# Shaping a minibinder against microsporidian PSF2

The starting design is a 69-residue minibinder that lays its first strand alongside a strand of the target, the probable DNA replication complex GINS protein PSF2 from Microsporidia.

Target: MAISPEEILHIAYEELVEIEPMTSIPELRLLERTYPPLMPLDIARIPLYAALLLKKSNMCKIRLPSYLQLESLKMSMDVEIEKADEYSCIHPYFFPLATELLENCYNVESIEESKMIVEKIKEIRLAKTLKGIKCLDGKALNMNNITLFEFNEIKELILGSAEVGRRIEDLAKDQ

Starting design: DEALRRRLARNPLQFIIKLTPDGALILIIRIAGSDEPALAFVIRPDPDDGTVTEEEATDDQIADVLRFN

Modelled complex:
């Protein structure tokens, strides 16, 4: 396996997110770099894992990235529906970031609708995968713009659907 | 190695898969804009319990997959 699901999540937590300090924040000595002190009214980009710790301590608010705003999600879903045979280009960490950020950002317009659309985008993209797998008879399949997160979730399904992966029973029972 | 993992995780990817006649999956991962495969694997399911094993793809396997791309 090229990158494990745990590694994917760890790298996603290093993604830079915008924060708004609610109090003075001292110098942050992080593994990758040191961030200078921050004051209220500043806007800073720091790793998500640090942003979540500061938010938990009520020291900052986390801004929702533009691609996760409700209107952007609706447009992303429309593009995904319109492109019947290819994946649209989305953020490489779209799904794990959506999970964390929709629960933790202060400017989420409608959290329930946003989560539903994210799940619909995931389902539409999975349907494209399943359709493509049926056409693997001796040919290569290009999965341009699939994310590592998505591929890790479906690789065993791909093997089982090819009729030589004979033991998908365990996955089906768990669902 | 760690630098490669981060490039793979932070860039758009092209996955190319092909099923072998004996039931293995050949997987090629390229970073968008590069012609060179970043990784290439053969993934084989265990016939008893459906778990998978991975091994590096040979140059002949890579050429076979890319020939149909």
């Amino acid at each position: 396996m090229a990158i494990s699901p745990e590694e994917i999540l760890h790298i996603a937590y290093e993604e830079l997110v915008e924060i708004e300090p609610m109090t003075s924040i001292p110098e942050l000595r992080l593994l990758e770099r040191t961030y200078p002190p921050l004051m209220p009214l500043d806007i800073a980009r720091i790793p998500l894992y640090a942003a979540l710790l500061l938010k938990k301590s009520n020291m900052c608010k986390i801004r929702l990235p533009s691609y996760l705003q409700l209107e952007s999600l609706k447009m992303s879903m429309d593009v995904e529906i319109e492109k019947a045979d290819e994946y649209s280009c989305i953020h490489p960490y779209f799904f794990p970031l959506a999970t964390e950020l929709l629960e933790n950002c202060y400017n989420v317009e409608s959290i329930e609708e946003s989560k539903m659309i994210v799940e619909k985008i995931k389902e539409i993209r999975l349907a494209k995968t399943l359709k493509g797998i049926k056409c693997l008879d001796g040919k290569a399949l290009n999965m341009n713009n699939i994310t590592l997160f998505e591929f890790n979730e479906i690789k065993e399904l791909i093997l089982g659907s090819a009729e030589v992966g004979r033991r998908i029973e365990d996955l089906a029972k768990d669902q | 190695d760690e630098a490669l993992r981060r490039r793979l995780a932070r860039n758009p990817l092209q996955f190319i898969i092909k099923l072998t006649p004996d039931g293995a999956l050949i997987l090629i991962i390229r970073i968008a804009g590069s012609d060179e495969p970043a990784l290439a694997f053969v993934i084989r399911p265990d016939p008893d319990d459906g778990t998978v094993t991975e091994e590096e793809a040979t140059d002949d396997q890579i050429a076979d997959v890319l020939r149909f791309n």

All structures and changes in binding here come from computer prediction, with nothing measured at the bench.

The binder's L13, F15 and I17 form backbone hydrogen bonds with the target's N145, M143 and L141. Their side chains, with L25 and L27 from the second strand, cover a hydrophobic surface that includes the target's L148, F151 and I158. The binder's first helix adds salt bridges, from R5 to the target's E7 and from R6 and R10 to the target's E14.

## 1. D22K and N69S

What happens when two binder loops take D22K and N69S? Predicted affinity is about the same, and neither edit is kept. Position 22 has no stable contact with either charge. The shorter S69 gives up a hydrogen bond to the target's N142, which suggests that this bond contributes little.

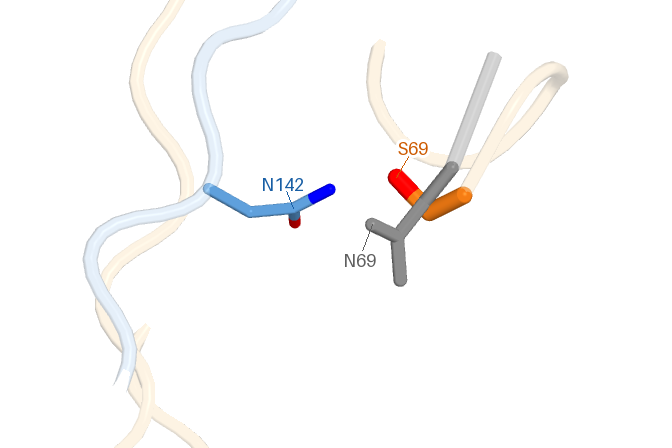
N69S beside the target's N142, with the old side chain gray, the new one orange and target residues blue. In every panel, a dashed line is a polar contact in that particular model; the text goes by what most predictions agree on, which may be fewer bonds.

## 2. L8A, A9S, L25M and E54Q

How does the design take L8A and A9S in its first helix, with L25M and E54Q in its strands? The mutant ranks lower and is dropped. Originally, L8 touches the target's I3, A9 its I11 and Y93, L25 its I158 and L159, and E54 the backbone of its M1. The mutant cannot be placed reliably, so its contacts offer no explanation.

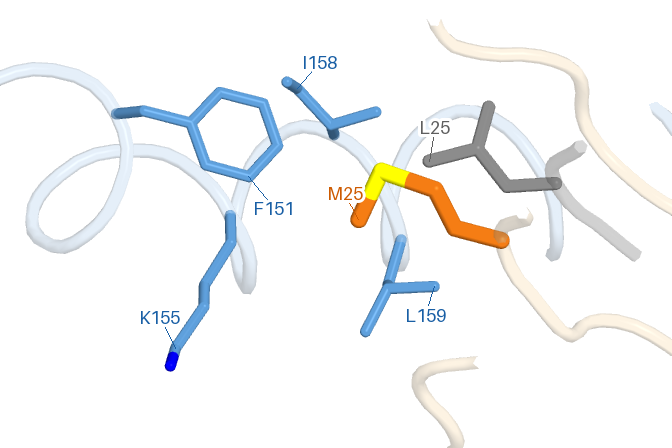
L25M with the target's F151, K155, I158 and L159.

## 3. A9E, L25A, P45D and E54Q

What about A9E, L25A, P45D and E54Q? Predicted affinity falls, and the starting design stays. P45 has no lasting target contact to lose, but A9E puts charge beside the target's I11 and L25A removes hydrophobic bulk. Either could hurt, though the mutant's placement is too uncertain to tell.

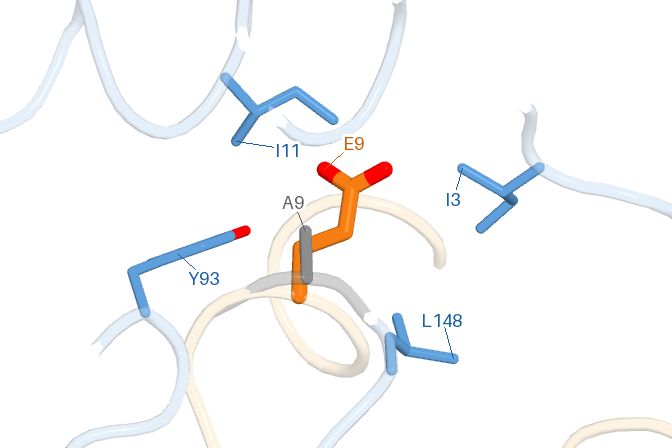
A9E with the target's I3, I11, Y93 and L148.

## 4. F15V and F41Y

What follows from F15V in the first strand and F41Y in the third? Predicted affinity rises sharply, making this the best design so far. V15 keeps the backbone bond to the target's M143 and packs against M143, I146 and F151, leaving L148. Whereas F41 only grazes the target's A2, Y41 hydrogen-bonds to the backbone of its M1 and rests on M1, F151 and K155.

The binder also shifts: L13 gains a backbone bond to the target's I146, while E54 loses its bond to M1. A smaller, strand-favoring valine may let the strands settle together as tyrosine anchors the neighboring surface, but neither edit is tested alone.

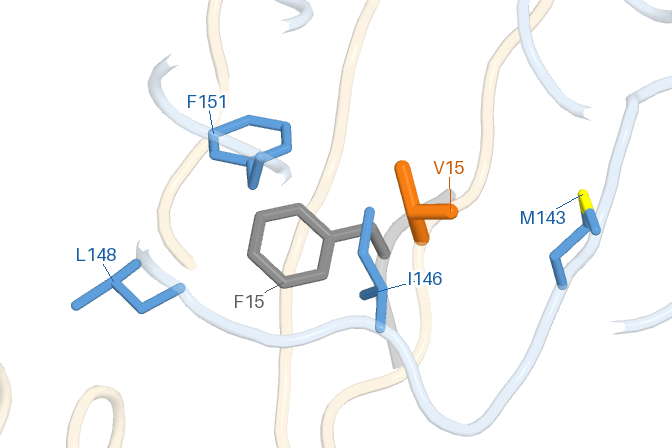
F15V with the target's M143, I146, L148 and F151.

## 5. L8F, I16V, L19R and N69F

Do L8F, I16V, L19R and N69F alter the picture? The mutant ranks about level and is set aside. F8 lies on the target's L148 as leucine does, V16 settles against its N142, and F69 only brushes N142. R19 trades packing on the target's L171 for a salt bridge with its D137, so gains and losses may cancel.

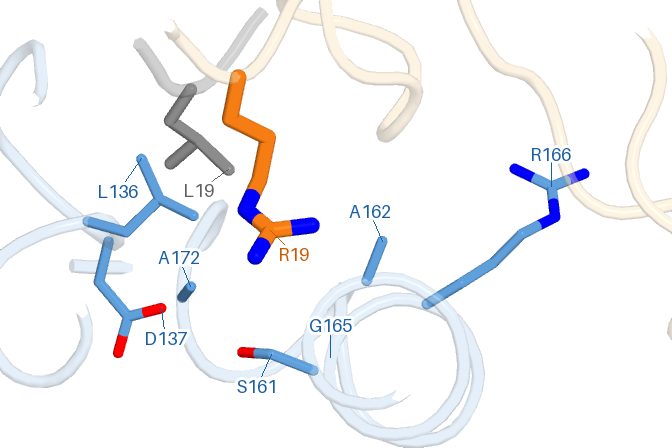
L19R amid target residues including L136, D137, A162 and R166.

## 6. L25W

What does L25W do in the second strand? The modelled interface improves, and this mutant becomes the best design so far. Leucine touches the target's I158 and I168; tryptophan keeps I158 and reaches I133 and L136 instead of I168. Its broad ring plausibly covers this hydrophobic patch more fully, and the binder's I17 moves onto the target's M143 and I158.

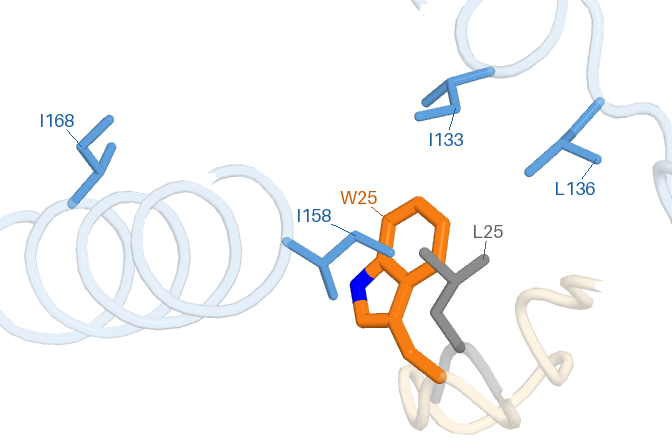
L25W with the target's I133, L136, I158 and I168.

## 7. N11T, V15I, L27D and I29V

How do N11T, V15I, L27D and I29V fare together? Predicted affinity is far lower, and all are discarded. Position 11 remains marginal, and I15 keeps valine's contacts. V29 loses the target's F151, while D27 loses its I158 but forms a salt bridge with its K155. The binder's L13 also loses its backbone bond to the target's I146. Placing a carboxylate against hydrophobic F151 is the likeliest cost, even with a lysine nearby, though it is not isolated.

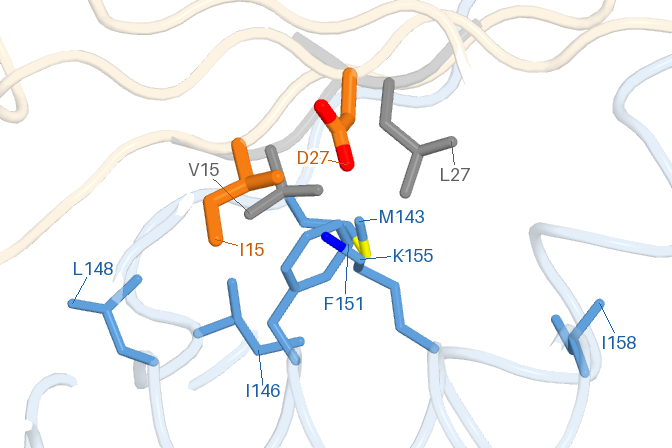
V15I and L27D with the target's M143, I146, L148, F151, K155 and I158.

## 8. L13V and W25Y

Where do L13V and W25Y take the design? The modelled interface deteriorates badly, so neither is carried forward. V13 retains leucine's backbone bonds and packing partners. Y25 keeps the target's I158 and gains A162 but leaves I133 and L136, and the binder's L8 and L27 lose the target's L148 and I158, respectively. Smaller side chains at both ends of the hydrophobic surface may loosen the fit, but the blame cannot be divided.

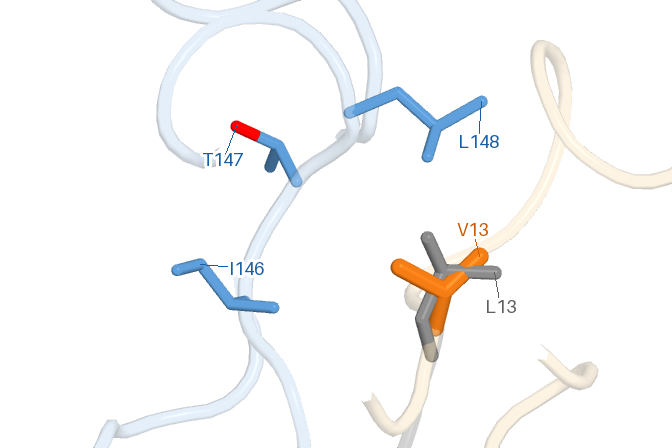
L13V with the target's I146, T147 and L148.

## 9. R10A

What is the effect of R10A in the first helix? Predicted affinity hardly moves, and arginine stays. Alanine forfeits the salt bridge with the target's E14 and only skims its P92 and Y93. The bridge seems dispensable, as ion pairs exposed to water often are.

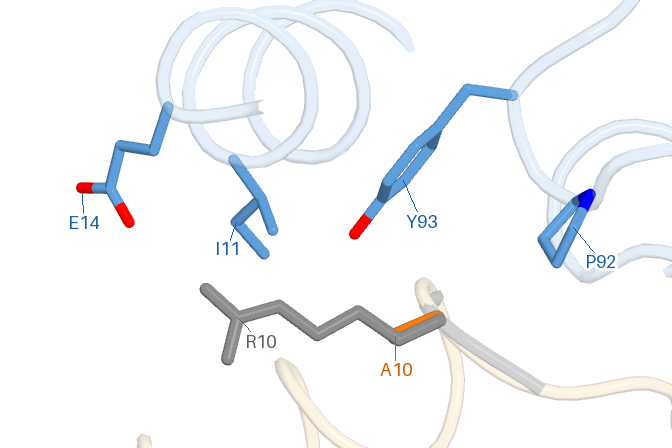
R10A with the target's I11, E14, P92 and Y93.

## 10. R5L

And R5L, in the same helix? This mutant ranks lower and is not kept. Leucine still touches the target's I3 and E7 and adds I11, but loses M1 and the salt bridge with E7. The binder's R10 also loses its bridge, and V15 slips off the target's F151. In this setting, the new packing apparently fails to offset those losses.

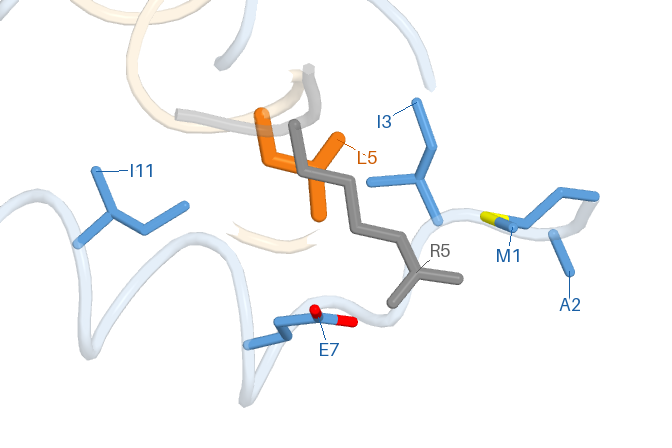
R5L with the target's M1, A2, I3, E7 and I11.

## 11. E56D

Does E56D in the fourth strand matter? The ranking is essentially unchanged, and glutamate remains. Neither side chain holds a steady target contact here. Contacts elsewhere reshuffle, including loss of the bond from the binder's Y41 to the target's M1, with no net effect.

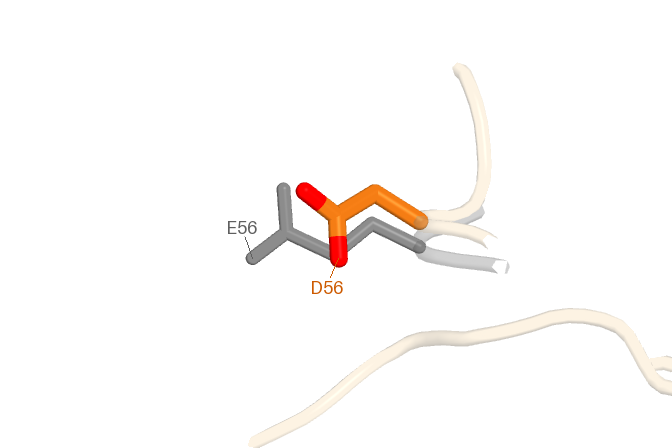
E56D, with no target residue near enough to be drawn.

## 12. R5L, I28L, I29A and F68S

What if R5L comes with I28L, I29A and F68S? Predicted affinity is higher, and this is now the best design so far. L5 keeps only the target's I3, again giving up the bridge to E7. L28 grazes the target's F151, A29 still packs against it, and position 68 stays out of contact. The binder's L27 gains the target's I154, and I17 regains I133 and L141.

Since R5L alone lowers predicted affinity, the benefit probably depends on its companions. A smaller residue 29 may let the sheet sit closer, but no mutant separates these edits.

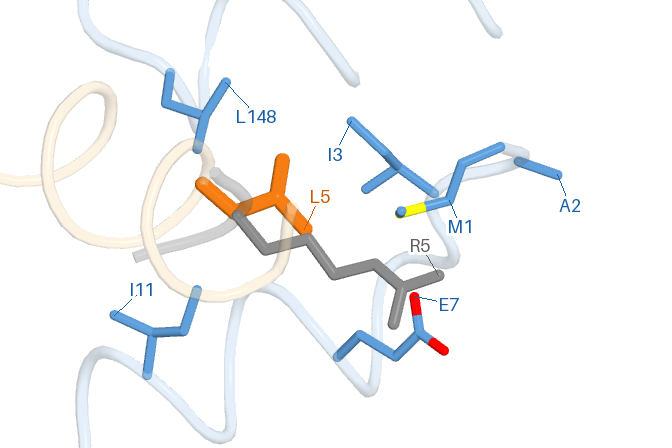
R5L with the target's M1, A2, I3, E7, I11 and L148.

## 13. D1Y and Q14M

What comes of D1Y at the binder's tip and Q14M in its first strand? Predicted affinity falls, and both are left behind. Y1 packs on and hydrogen-bonds to the target's M1, which aspartate scarcely reaches. M14 still touches the target's N142 but loses glutamine's hydrogen bond to it. That polar pairing may be worth more than the new terminal contact, although the edits are only tested together.

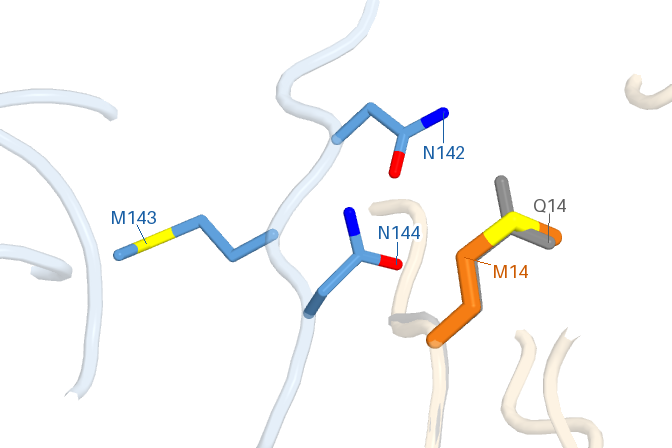
Q14M with the target's N142, M143 and N144.

## 14. D1S and L19R

How about D1S with L19R? The modelled interface is no better or worse, and neither edit is adopted. Before and after, position 1 only brushes the target's M1 and position 19 its L136. This time arginine forms no salt bridge.

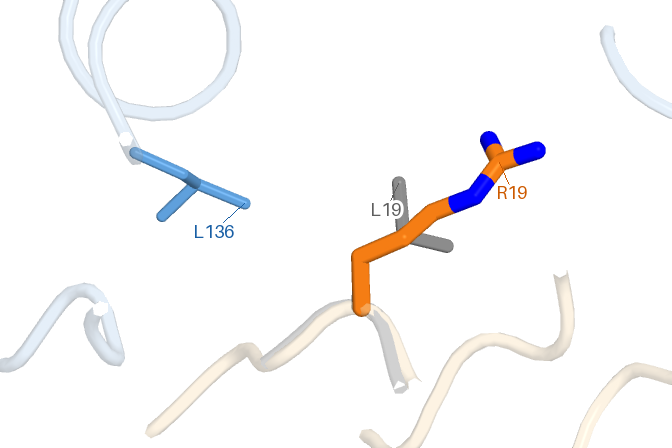
L19R beside the target's L136.

## 15. R10A

How does R10A behave in the current design? Predicted affinity holds steady, so R10 stays. Arginine now leans on the target's Y93, whereas alanine makes only glancing contact with P92 and Y93. This packing appears to add little.

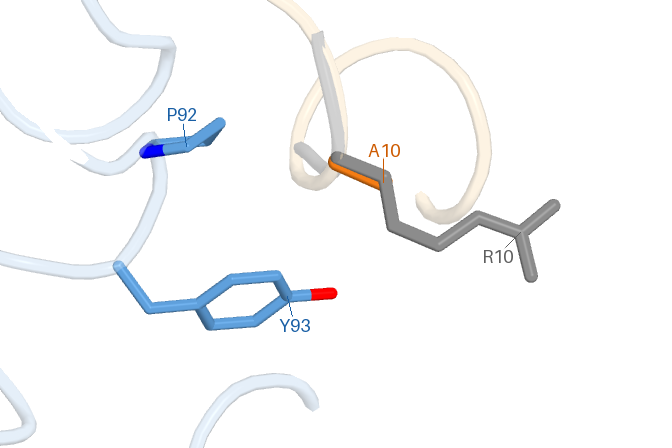
R10A with the target's P92 and Y93.

## 16. D1N

What does removing the side-chain charge with D1N do? The mutant ranks about the same and is not retained. Both residues are at the edge of contact with the target's M1, leaving little for the charge to influence.

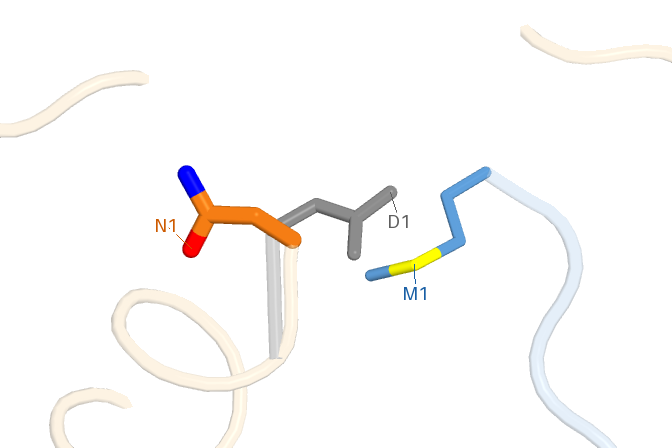
D1N beside the target's M1.

## 17. W25L

What happens when W25L restores the original leucine? Predicted affinity is about equal, and tryptophan is kept. L25 leaves the target's I133 and L136, keeps I158 and returns to I168. Meanwhile, the binder's L19 picks up the target's L171 and Q175, and P45 its I168. These contacts may compensate, so tryptophan's earlier advantage seems to depend on the surrounding design.

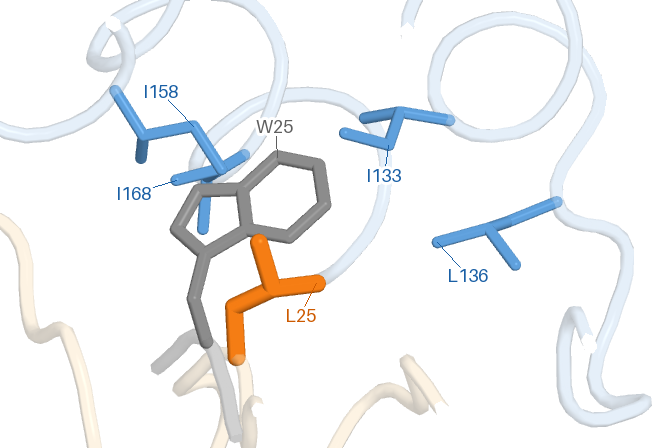
W25L with the target's I133, L136, I158 and I168.

## 18. D1S and T51E

What about D1S with T51E in the fourth strand? The ranking stays level, and neither is kept. Position 1 still only skims the target's M1. Glutamate could in principle pair with the target's R166, but like threonine it hardly reaches it.

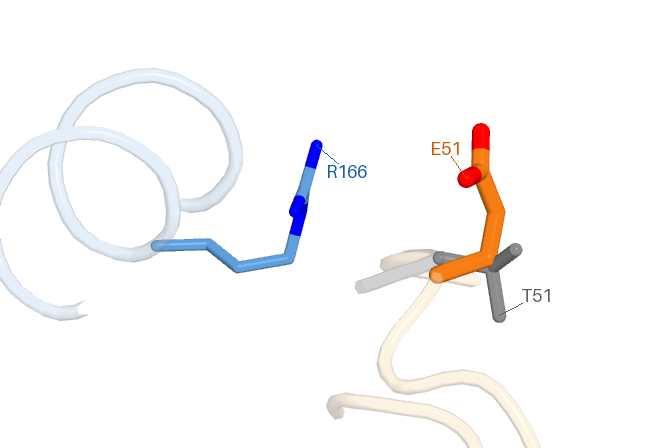
T51E beside the target's R166.

## What this target wants from a binder

The best design overall is mutant 12, carrying R5L, F15V, L25W, I28L, I29A, F41Y and F68S. It ranks far higher than the start, and its interface is predicted with confidence.

Final design: DEALLRRLARNPLQVIIKLTPDGAWILLARIAGSDEPALAYVIRPDPDDGTVTEEEATDDQIADVLRSN

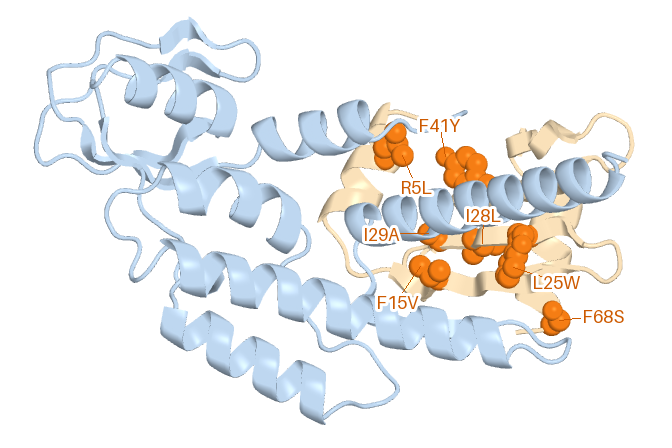
The final complex, with the target pale blue, the binder pale orange and side chains that differ from the start as orange spheres.

The predictions favor a binder strand whose positions 13, 15 and 17 pair through their backbones with the target's L141 to I146 stretch. Leucine, valine and isoleucine suit these positions, while Q14 offers a polar partner to the target's N142.

Beside that strand, the models favor hydrophobic cover for the target's I133, L136, F151, I154 and I158: tryptophan or, in the final setting, leucine at binder position 25, leucine at 27, and room for alanine at 29. Tyrosine at 41 combines packing on the target's F151 and K155 with a hydrogen bond to its M1 backbone. The support for V15, A29 and Y41 comes from combined edits.

Binder positions 10 and 19 tolerate the changes tried, as does position 1 with small polar residues, and extra salt bridges bring no evident predicted gain. The predictions argue against R5L on its own and, less certainly because other edits accompany them, against charge at 27, L13V paired with W25Y, and losing the polar side chain at 14.